A nanobody against a YecA family protein

The starting design is a nanobody set against a largely helical patch of a YecA family protein from Croceibacterium xixiisoli. It makes contact mainly through its CDR2 and CDR3 loops. Structures and outcomes here are computed, so read every effect on binding as a prediction. Residues are numbered sequentially along each chain, without an antibody numbering scheme.

Target sequence: MRIESDDSADLDFVLSALMTGAISLGEMRLWCDHAIAVLDDPPEWLLELADFDGPAAEAYTVVGFAPHGYNGSKAALAGIAVERGRVIDETFQSREAALEALRRHPDVAARFWTAFPFA

Starting design: EVQLVESGGGLVQAGGSLGLSCSASGLTVGNYAMGWYRQAPGKQREFVARIIWTGVTRYADTVKGRFTISRDNAKNTVYLQMNSLKPEDTAVYYCSSDNVDDKRYWGQGTLVTVSS

This is the structural model for those sequences.
Amino acid sequence: MRIESDDSADLDFVLSALMTGAISLGEMRLWCDHAIAVLDDPPEWLLELADFDGPAAEAYTVVGFAPHGYNGSKAALAGIAVERGRVIDETFQSREAALEALRRHPDVAARFWTAFPFA
Amino acid sequence: EVQLVESGGGLVQAGGSLGLSCSASGLTVGNYAMGWYRQAPGKQREFVARIIWTGVTRYADTVKGRFTISRDNAKNTVYLQMNSLKPEDTAVYYCSSDNVDDKRYWGQGTLVTVSS
Repeated sequence: MRIESDDSADLDFVLSALMTGAISLGEMRLWCDHAIAVLDDPPEWLLELADFDGPAAEAYTVVGFAPHGYNGSKAALAGIAVERGRVIDETFQSREAALEALRRHPDVAARFWTAFPFA
Repeated sequence: EVQLVESGGGLVQAGGSLGLSCSASGLTVGNYAMGWYRQAPGKQREFVARIIWTGVTRYADTVKGRFTISRDNAKNTVYLQMNSLKPEDTAVYYCSSDNVDDKRYWGQGTLVTVSS
């Protein structure tokens, strides 16, 4: 699981999914619960993130570093949000454009359902 | 509508034991995560125990080895067995639920008082 400050692609994907609307805070917390269960020595920020209950953007403050390494389409994540009946920020792209991005990037959908099988 | 109802609180002497129950409606206990939190007077609410959809449990260091969280999916109920109780365990205990919503769900709380 890639969640370290120098190797954070899995965390970056999760927080990108949160910020695009593809997952809820509850789903982020459930992902954290799974991460804690499989890691030998889960970092303190992960324990705090598993209990986080504030605005989505403030999750980055809890983490304490800028995650990186997810280079896939964030518009495709917004497309997942649209398919799930969730609200997206349309200043980035329309709902229609988000769905089109999702159709172009089936790898994002596969990664999403691997990361969030409970969703 | 999601409802979580705690019961089992009361007065107990130090070294004693007490079992708490949390009856849930409007959600399925085994599908997501359930937890226990507590709040002593004048303090912030703190994490006590959590059980996730896989059945894996996690505890605060202050209660590890003394408290046990469990669930009964048939009764849609979560339990907290508290052993070797100390006066510092005195608090209102809250059941919580995380599901696929942004909103966390809380019960009304049940008071546990541990006398020395």

In CDR2, the binder's R50 and R58 form salt bridges with target D33, while I52, W53 and V56 rest on target D33, F118 and A37, respectively. In CDR3, D98, D102 and R104 pair with target R29, R86 and D51, and V100 and D101 hydrogen-bond through their backbones to target S24. The binder's framework residue Y37 adds a hydrogen bond to target D51.

The first trial combines R50S, R58L and D98R, replacing both arginines that pair with target D33 and the aspartate that pairs with target R29. The combination is likely a large setback. The variant has no reliable modelled placement on the target. It gives up these salt bridges and points a positive charge toward target R29, though the effects cannot be separated.

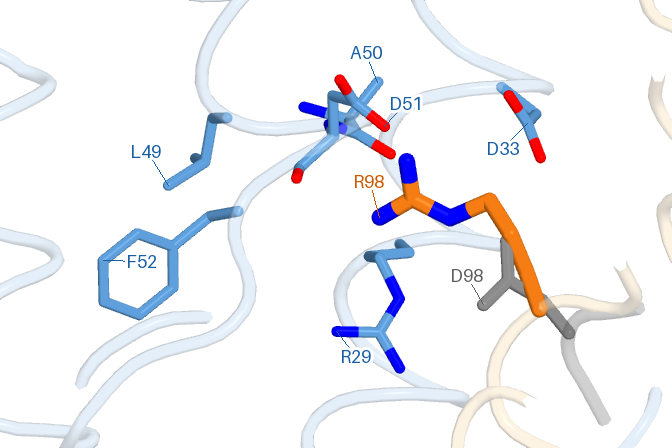
D98R near target R29, D33 and D51, overlaid on the earlier pose, with the old side chain gray, the new one orange and target residues blue. Only one of the repeated predictions is pictured each time, with dashes for its possible hydrogen bonds; some don't hold up in repeat predictions, and the text doesn't count them.

The second trial makes R58V alone, changing a CDR2 arginine that pairs with target D33 and lies against target I36. The resulting binder is predicted to be far weaker than the starting design. No convincing complex emerges. Valine is short and uncharged, which suggests that this position needs reach, positive charge or both.

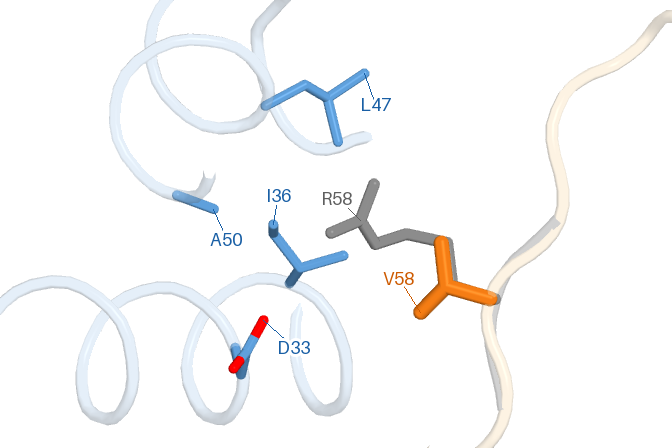
R58V overlaid on the earlier pose, near target D33, I36 and L47.

The third trial is R104Y. This CDR3 arginine pairs with target D51 and leans on target D53 and R29, despite sharing the latter's charge. Should R104Y be adopted, the target is expected to be held much more weakly. The binding geometry becomes uncertain. The salt bridge that tyrosine cannot make is probably worth more than relief from the nearby like charge.

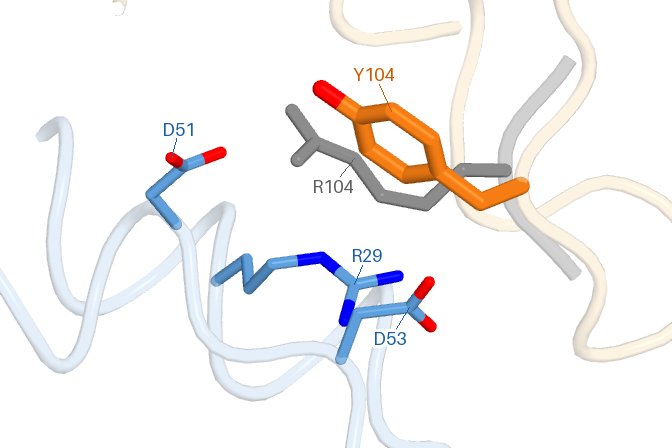
R104Y beside target R29, D51 and D53.

The fourth trial joins R50E with D101N. Binder R50 pairs with target D33, and D101 makes backbone hydrogen bonds to target S24 and G26. The predicted consequence for complex formation is a large loss. The variant finds no clear seat. Asparagine could keep the backbone bonds, so suspicion falls on the glutamate facing target D33, although neither change is tested alone.

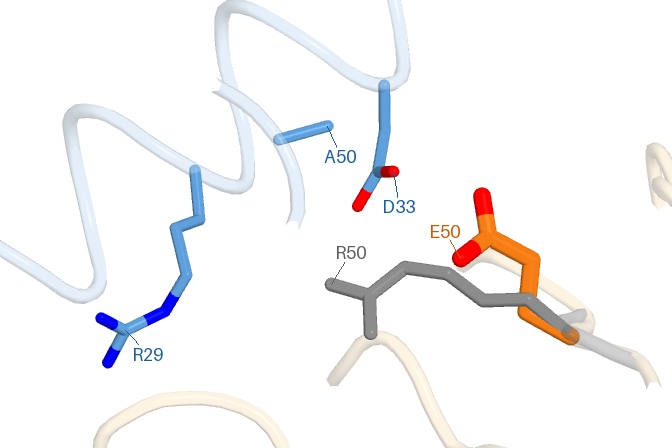
R50E overlaid on the earlier pose, near target R29, D33 and A50.

The fifth trial makes I52S and R104L. Binder I52 rests against target D33, and R104 bridges to target D51. The pair yields a binder predicted to grip far less firmly than the starting design. Its placement is unresolved. Leucine, like tyrosine, cannot supply the charge at 104, and serine offers less packing surface at 52, so either may contribute.

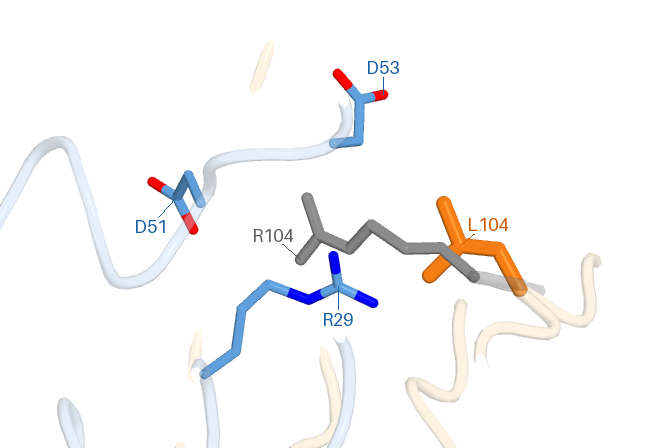
R104L beside target R29, D51 and D53.

The sixth trial combines R50E with D101T, again altering the partner of target D33 and the backbone link to target S24 and G26. Think of this pair as a severe downgrade to predicted binding. No dependable complex forms in the model. The charge reversal shared with the fourth trial is the simplest explanation, but a need for aspartate at 101 remains possible.

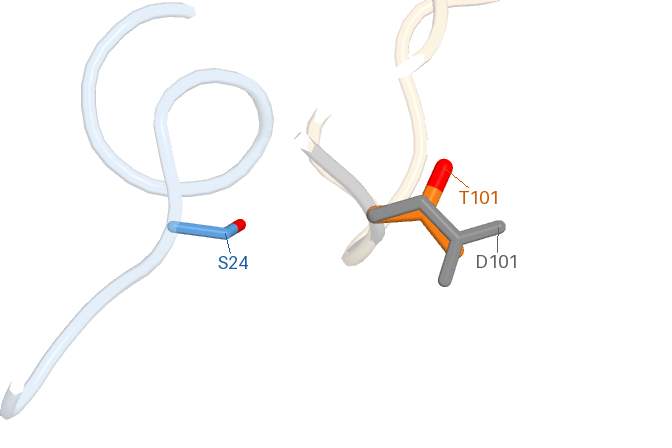
D101T beside target S24.

The seventh trial makes Y32F, W53Y and V100L. Binder Y32 in CDR1 grazes target L30, W53 lies on target F118, and V100 rests on target E27 while its backbone bonds to target S24. The set is likely an improvement, and it is carried forward. Binder Y53 now covers both target L30 and F118, and I52 also reaches L30. L100 keeps the valine's contacts, while F32 makes no lasting contact. A better fit over this nonpolar patch may explain the gain, but no single substitution can be credited.

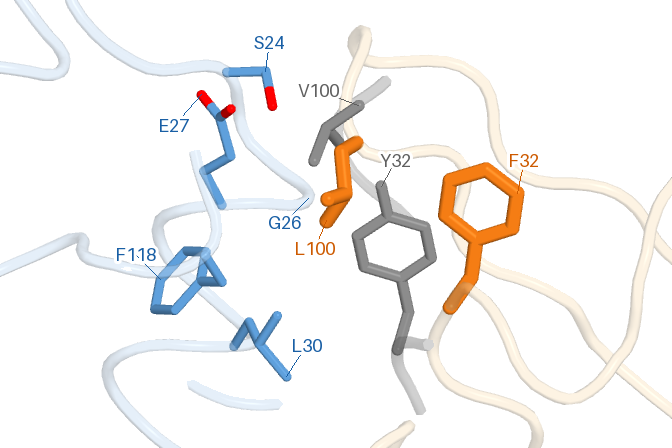
V100L and Y32F, with target S24, E27, L30 and F118.

The eighth trial is D98E, lengthening the CDR3 side chain that pairs with target R29. This binder is predicted to be much weaker than the best design so far. It lacks a trustworthy docking arrangement. Since the charge is unchanged, the extra methylene may misplace the carboxylate or disturb the loop.

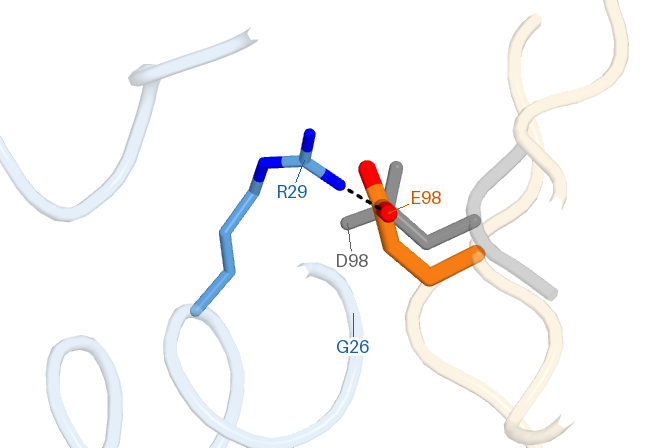
D98E beside target G26 and R29.

The ninth trial combines R50S, L100F and D101G. Binder R50 pairs with target D33, L100 contacts target S24 and E27, and D101 now only brushes S24. Should these be adopted, the modelled hold on the target will be far weaker. The complex is poorly defined. Losing the arginine is again a plausible cause, though a bulkier residue at 100 and a more flexible backbone at 101 could add to it.

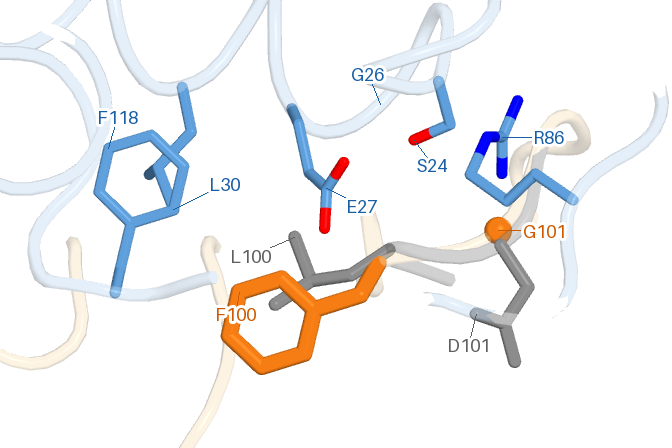
L100F and D101G, with target S24, G26, E27 and R86.

The tenth trial is V56I, at a CDR2 position that is now only just in contact with target A37. Its predicted consequence for complex formation is a gain, and it joins the best design so far. The isoleucine settles against target A37, and binder I52 picks up target H34. The added methyl group probably fills a small gap beside the helix without disturbing any charge pair.

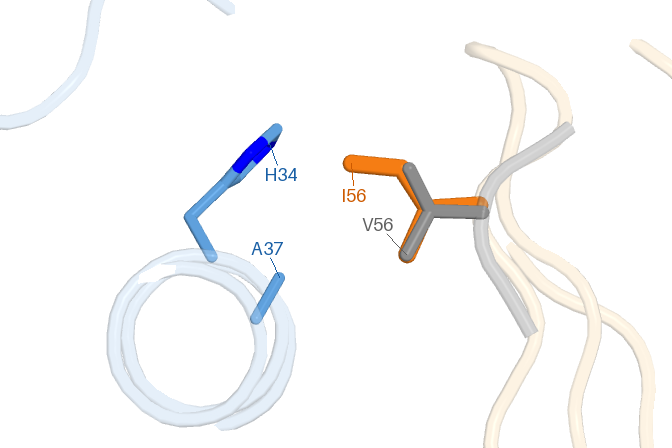
V56I beside target H34 and A37.

The eleventh trial makes R50Q, D101L and D102E. Binder R50 pairs with target D33, and D101 skims target S24, G26 and R86. D102 rests on target S24, hydrogen-bonds to the backbone of target L25 and pairs with R86. The changes yield a binder expected to grip much less firmly than the best design so far. No position on the target is well supported. Glutamine lacks arginine's charge and glutamate may overshoot the contacts of D102, but the cause is not isolated.

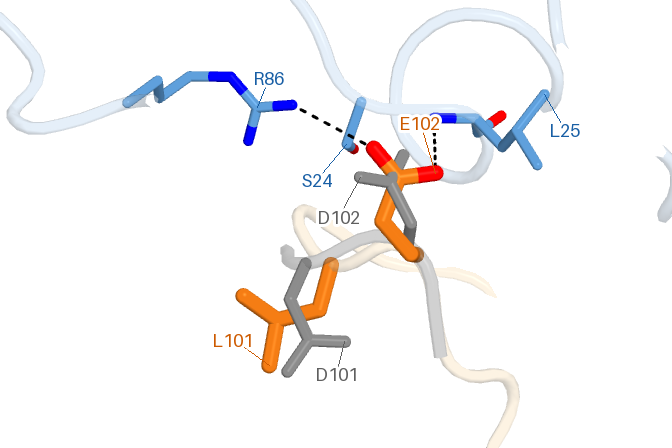
D102E and D101L beside target S24, L25 and R86.

The twelfth trial combines V29I, N31P and N99G. Binder V29 and N31 in CDR1 have no persistent target contact, and N99 in CDR3 lightly touches target S24 and G26. Think of the set as an upgrade to predicted binding, and all three are kept. The new residues touch little: P31 grazes target L30, G99 grazes target G26 and E27, and I29 stays clear. The binder shifts, however. Its R50 gives up packing on target D33, moves against target A50 and D51, and hydrogen-bonds to the A50 backbone, while I52 leaves target L30 and H34. Proline restricts a backbone and glycine frees it, so altered loop shapes may permit this new seating.

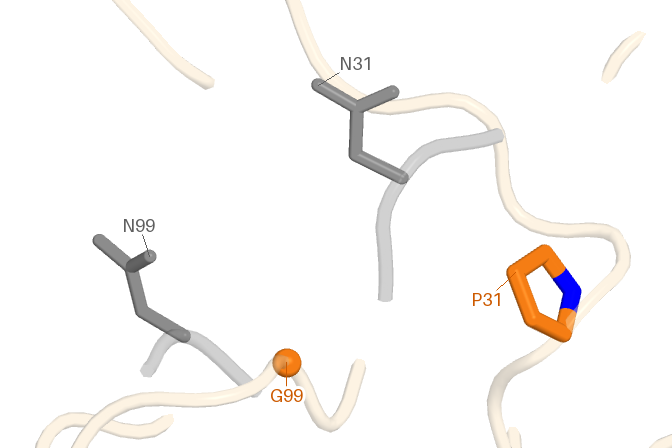
N99G and N31P, with no target residue near enough to be drawn.

The thirteenth trial makes G30S in CDR1 and K103G in CDR3, where neither old residue keeps contact with the target. The pair is likely an improvement, and both are carried forward. Binder S30 remains clear of the target, G103 just reaches target R29, and R58 loses a hydrogen bond to the backbone of target L47. These contacts do not explain the gain.

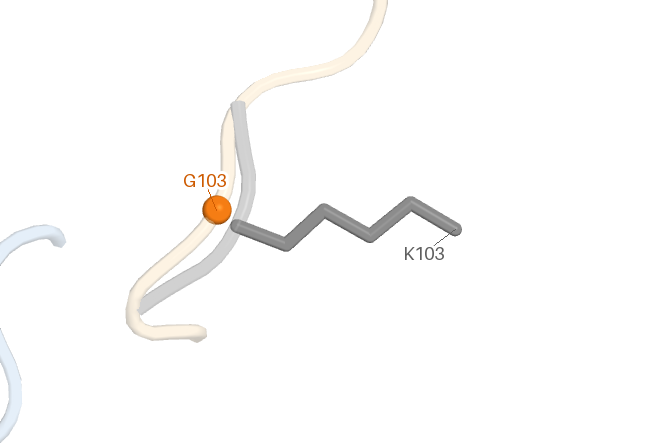
K103G, with no target residue near enough to be drawn.

The fourteenth trial combines Y53K, T54S and D98A. In the current pose, binder Y53 lies across target D33, H34 and A37, T54 brushes A37, and D98 sits near the like charge of D33. This binder is predicted to be far weaker than the best design so far. K53 holds no steady contact, S54 still brushes target A37, and A98 skims target R29. Binder Y37 and I52 also lose their packing on target D51 and A37, respectively. Removing the ring from the helix may outweigh any relief of repulsion, though D98 could also help shape its loop.

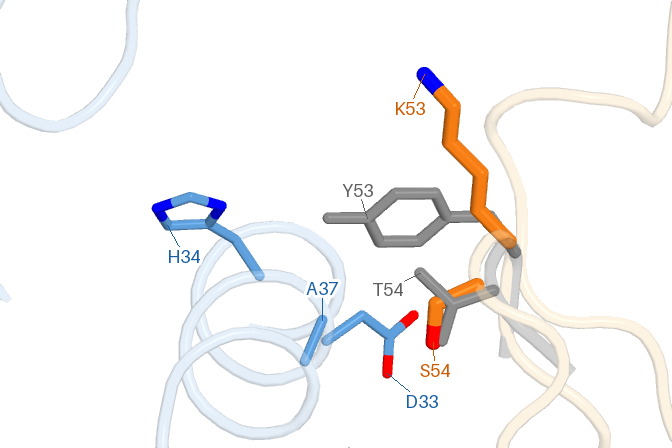
Y53K and T54S beside target D33, H34 and A37.

The fifteenth trial is R50K. This binder arginine now bridges target D33 and D51, rests against target A50 and D51, and hydrogen-bonds to the A50 backbone. Should R50K be adopted, the target is expected to be held more weakly. Lysine keeps the backbone bond and the D51 salt bridge, but loses the D33 bridge and the packing, and binder Y37 no longer packs against D51. Arginine's broad guanidinium group apparently spans both aspartates in a way that a single amino group cannot.

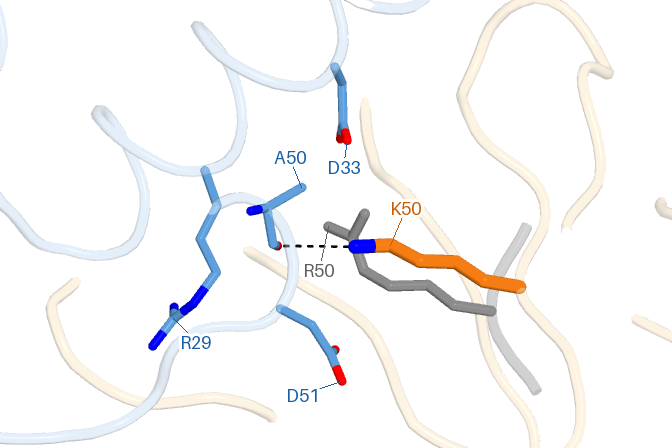
R50K with target R29, D33, A50 and D51.

The sixteenth trial makes R50G, Y53S and G99E. Binder R50 links target D33 and D51, Y53 covers target D33, H34 and A37, and G99 grazes target G26 and E27. The predicted consequence for complex formation is a heavy loss. The variant has no credible bound arrangement. Two large contact residues are gone and a new acid may lie near target E27, any of which could matter.

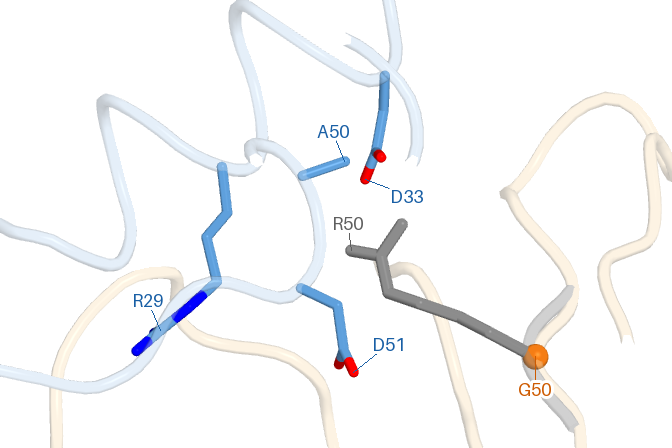
R50G overlaid on the earlier pose, near target D33, A50 and D51.

The seventeenth trial is R50W, again replacing the arginine between target D33 and D51. It yields a binder predicted to grip far less firmly than the best design so far. The tryptophan lies against target I36, L47 and D51, but both salt bridges and the backbone hydrogen bond are absent. Nonpolar contact seems a poor exchange for charge pairing here, consistent with the milder loss from lysine.

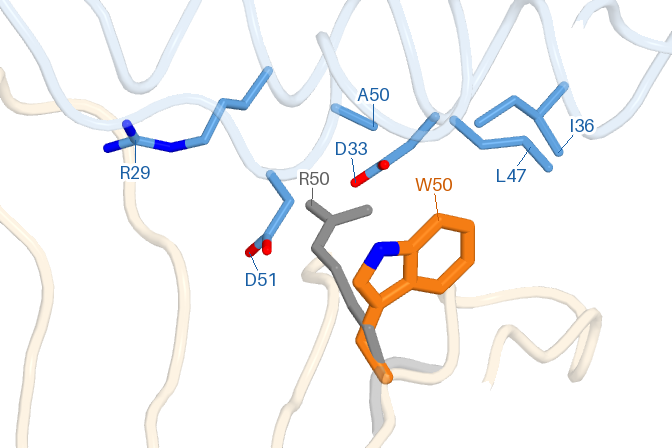
R50W with target D33, I36, L47 and D51.

The best design overall comes from the thirteenth trial and carries V29I, G30S, N31P, Y32F, W53Y, V56I, N99G, V100L and K103G. Its interface is modelled with confidence, and its predicted binding is far better than that of the starting design.

Final design: EVQLVESGGGLVQAGGSLGLSCSASGLTISPFAMGWYRQAPGKQREFVARIIYTGITRYADTVKGRFTISRDNAKNTVYLQMNSLKPEDTAVYYCSSDGLDDGRYWGQGTLVTVSS

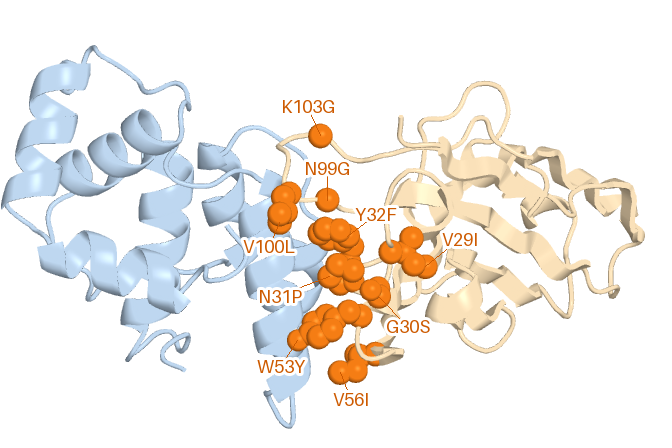
The whole final complex, with the target pale blue, the binder pale orange and side chains that differ from the start as orange spheres.

Against this target, the predictions favor arginines facing the acidic residues. Binder R50 spans target D33 and D51, R104 also pairs with D51, and R58 ends up paired with target E44 while lying along L47 and E48. Framework Y37 supports this group with its hydrogen bond to D51. Beside them, the favored designs cover target D33, H34, I36 and A37 with isoleucines at binder positions 52 and 56 and a tyrosine at 53.

In CDR3, the predictions favor keeping the backbone bonds from L100 and D101 to target S24 and G26, and the short acid D102 that meets target L25 and R86, although these positions are only varied in combinations. They disfavor removing or reversing the arginines' charges, using even lysine at 50, and lengthening D98. The predicted gains come from modest changes in packing and from loop positions at the edge of the interface, with the arginines left in place.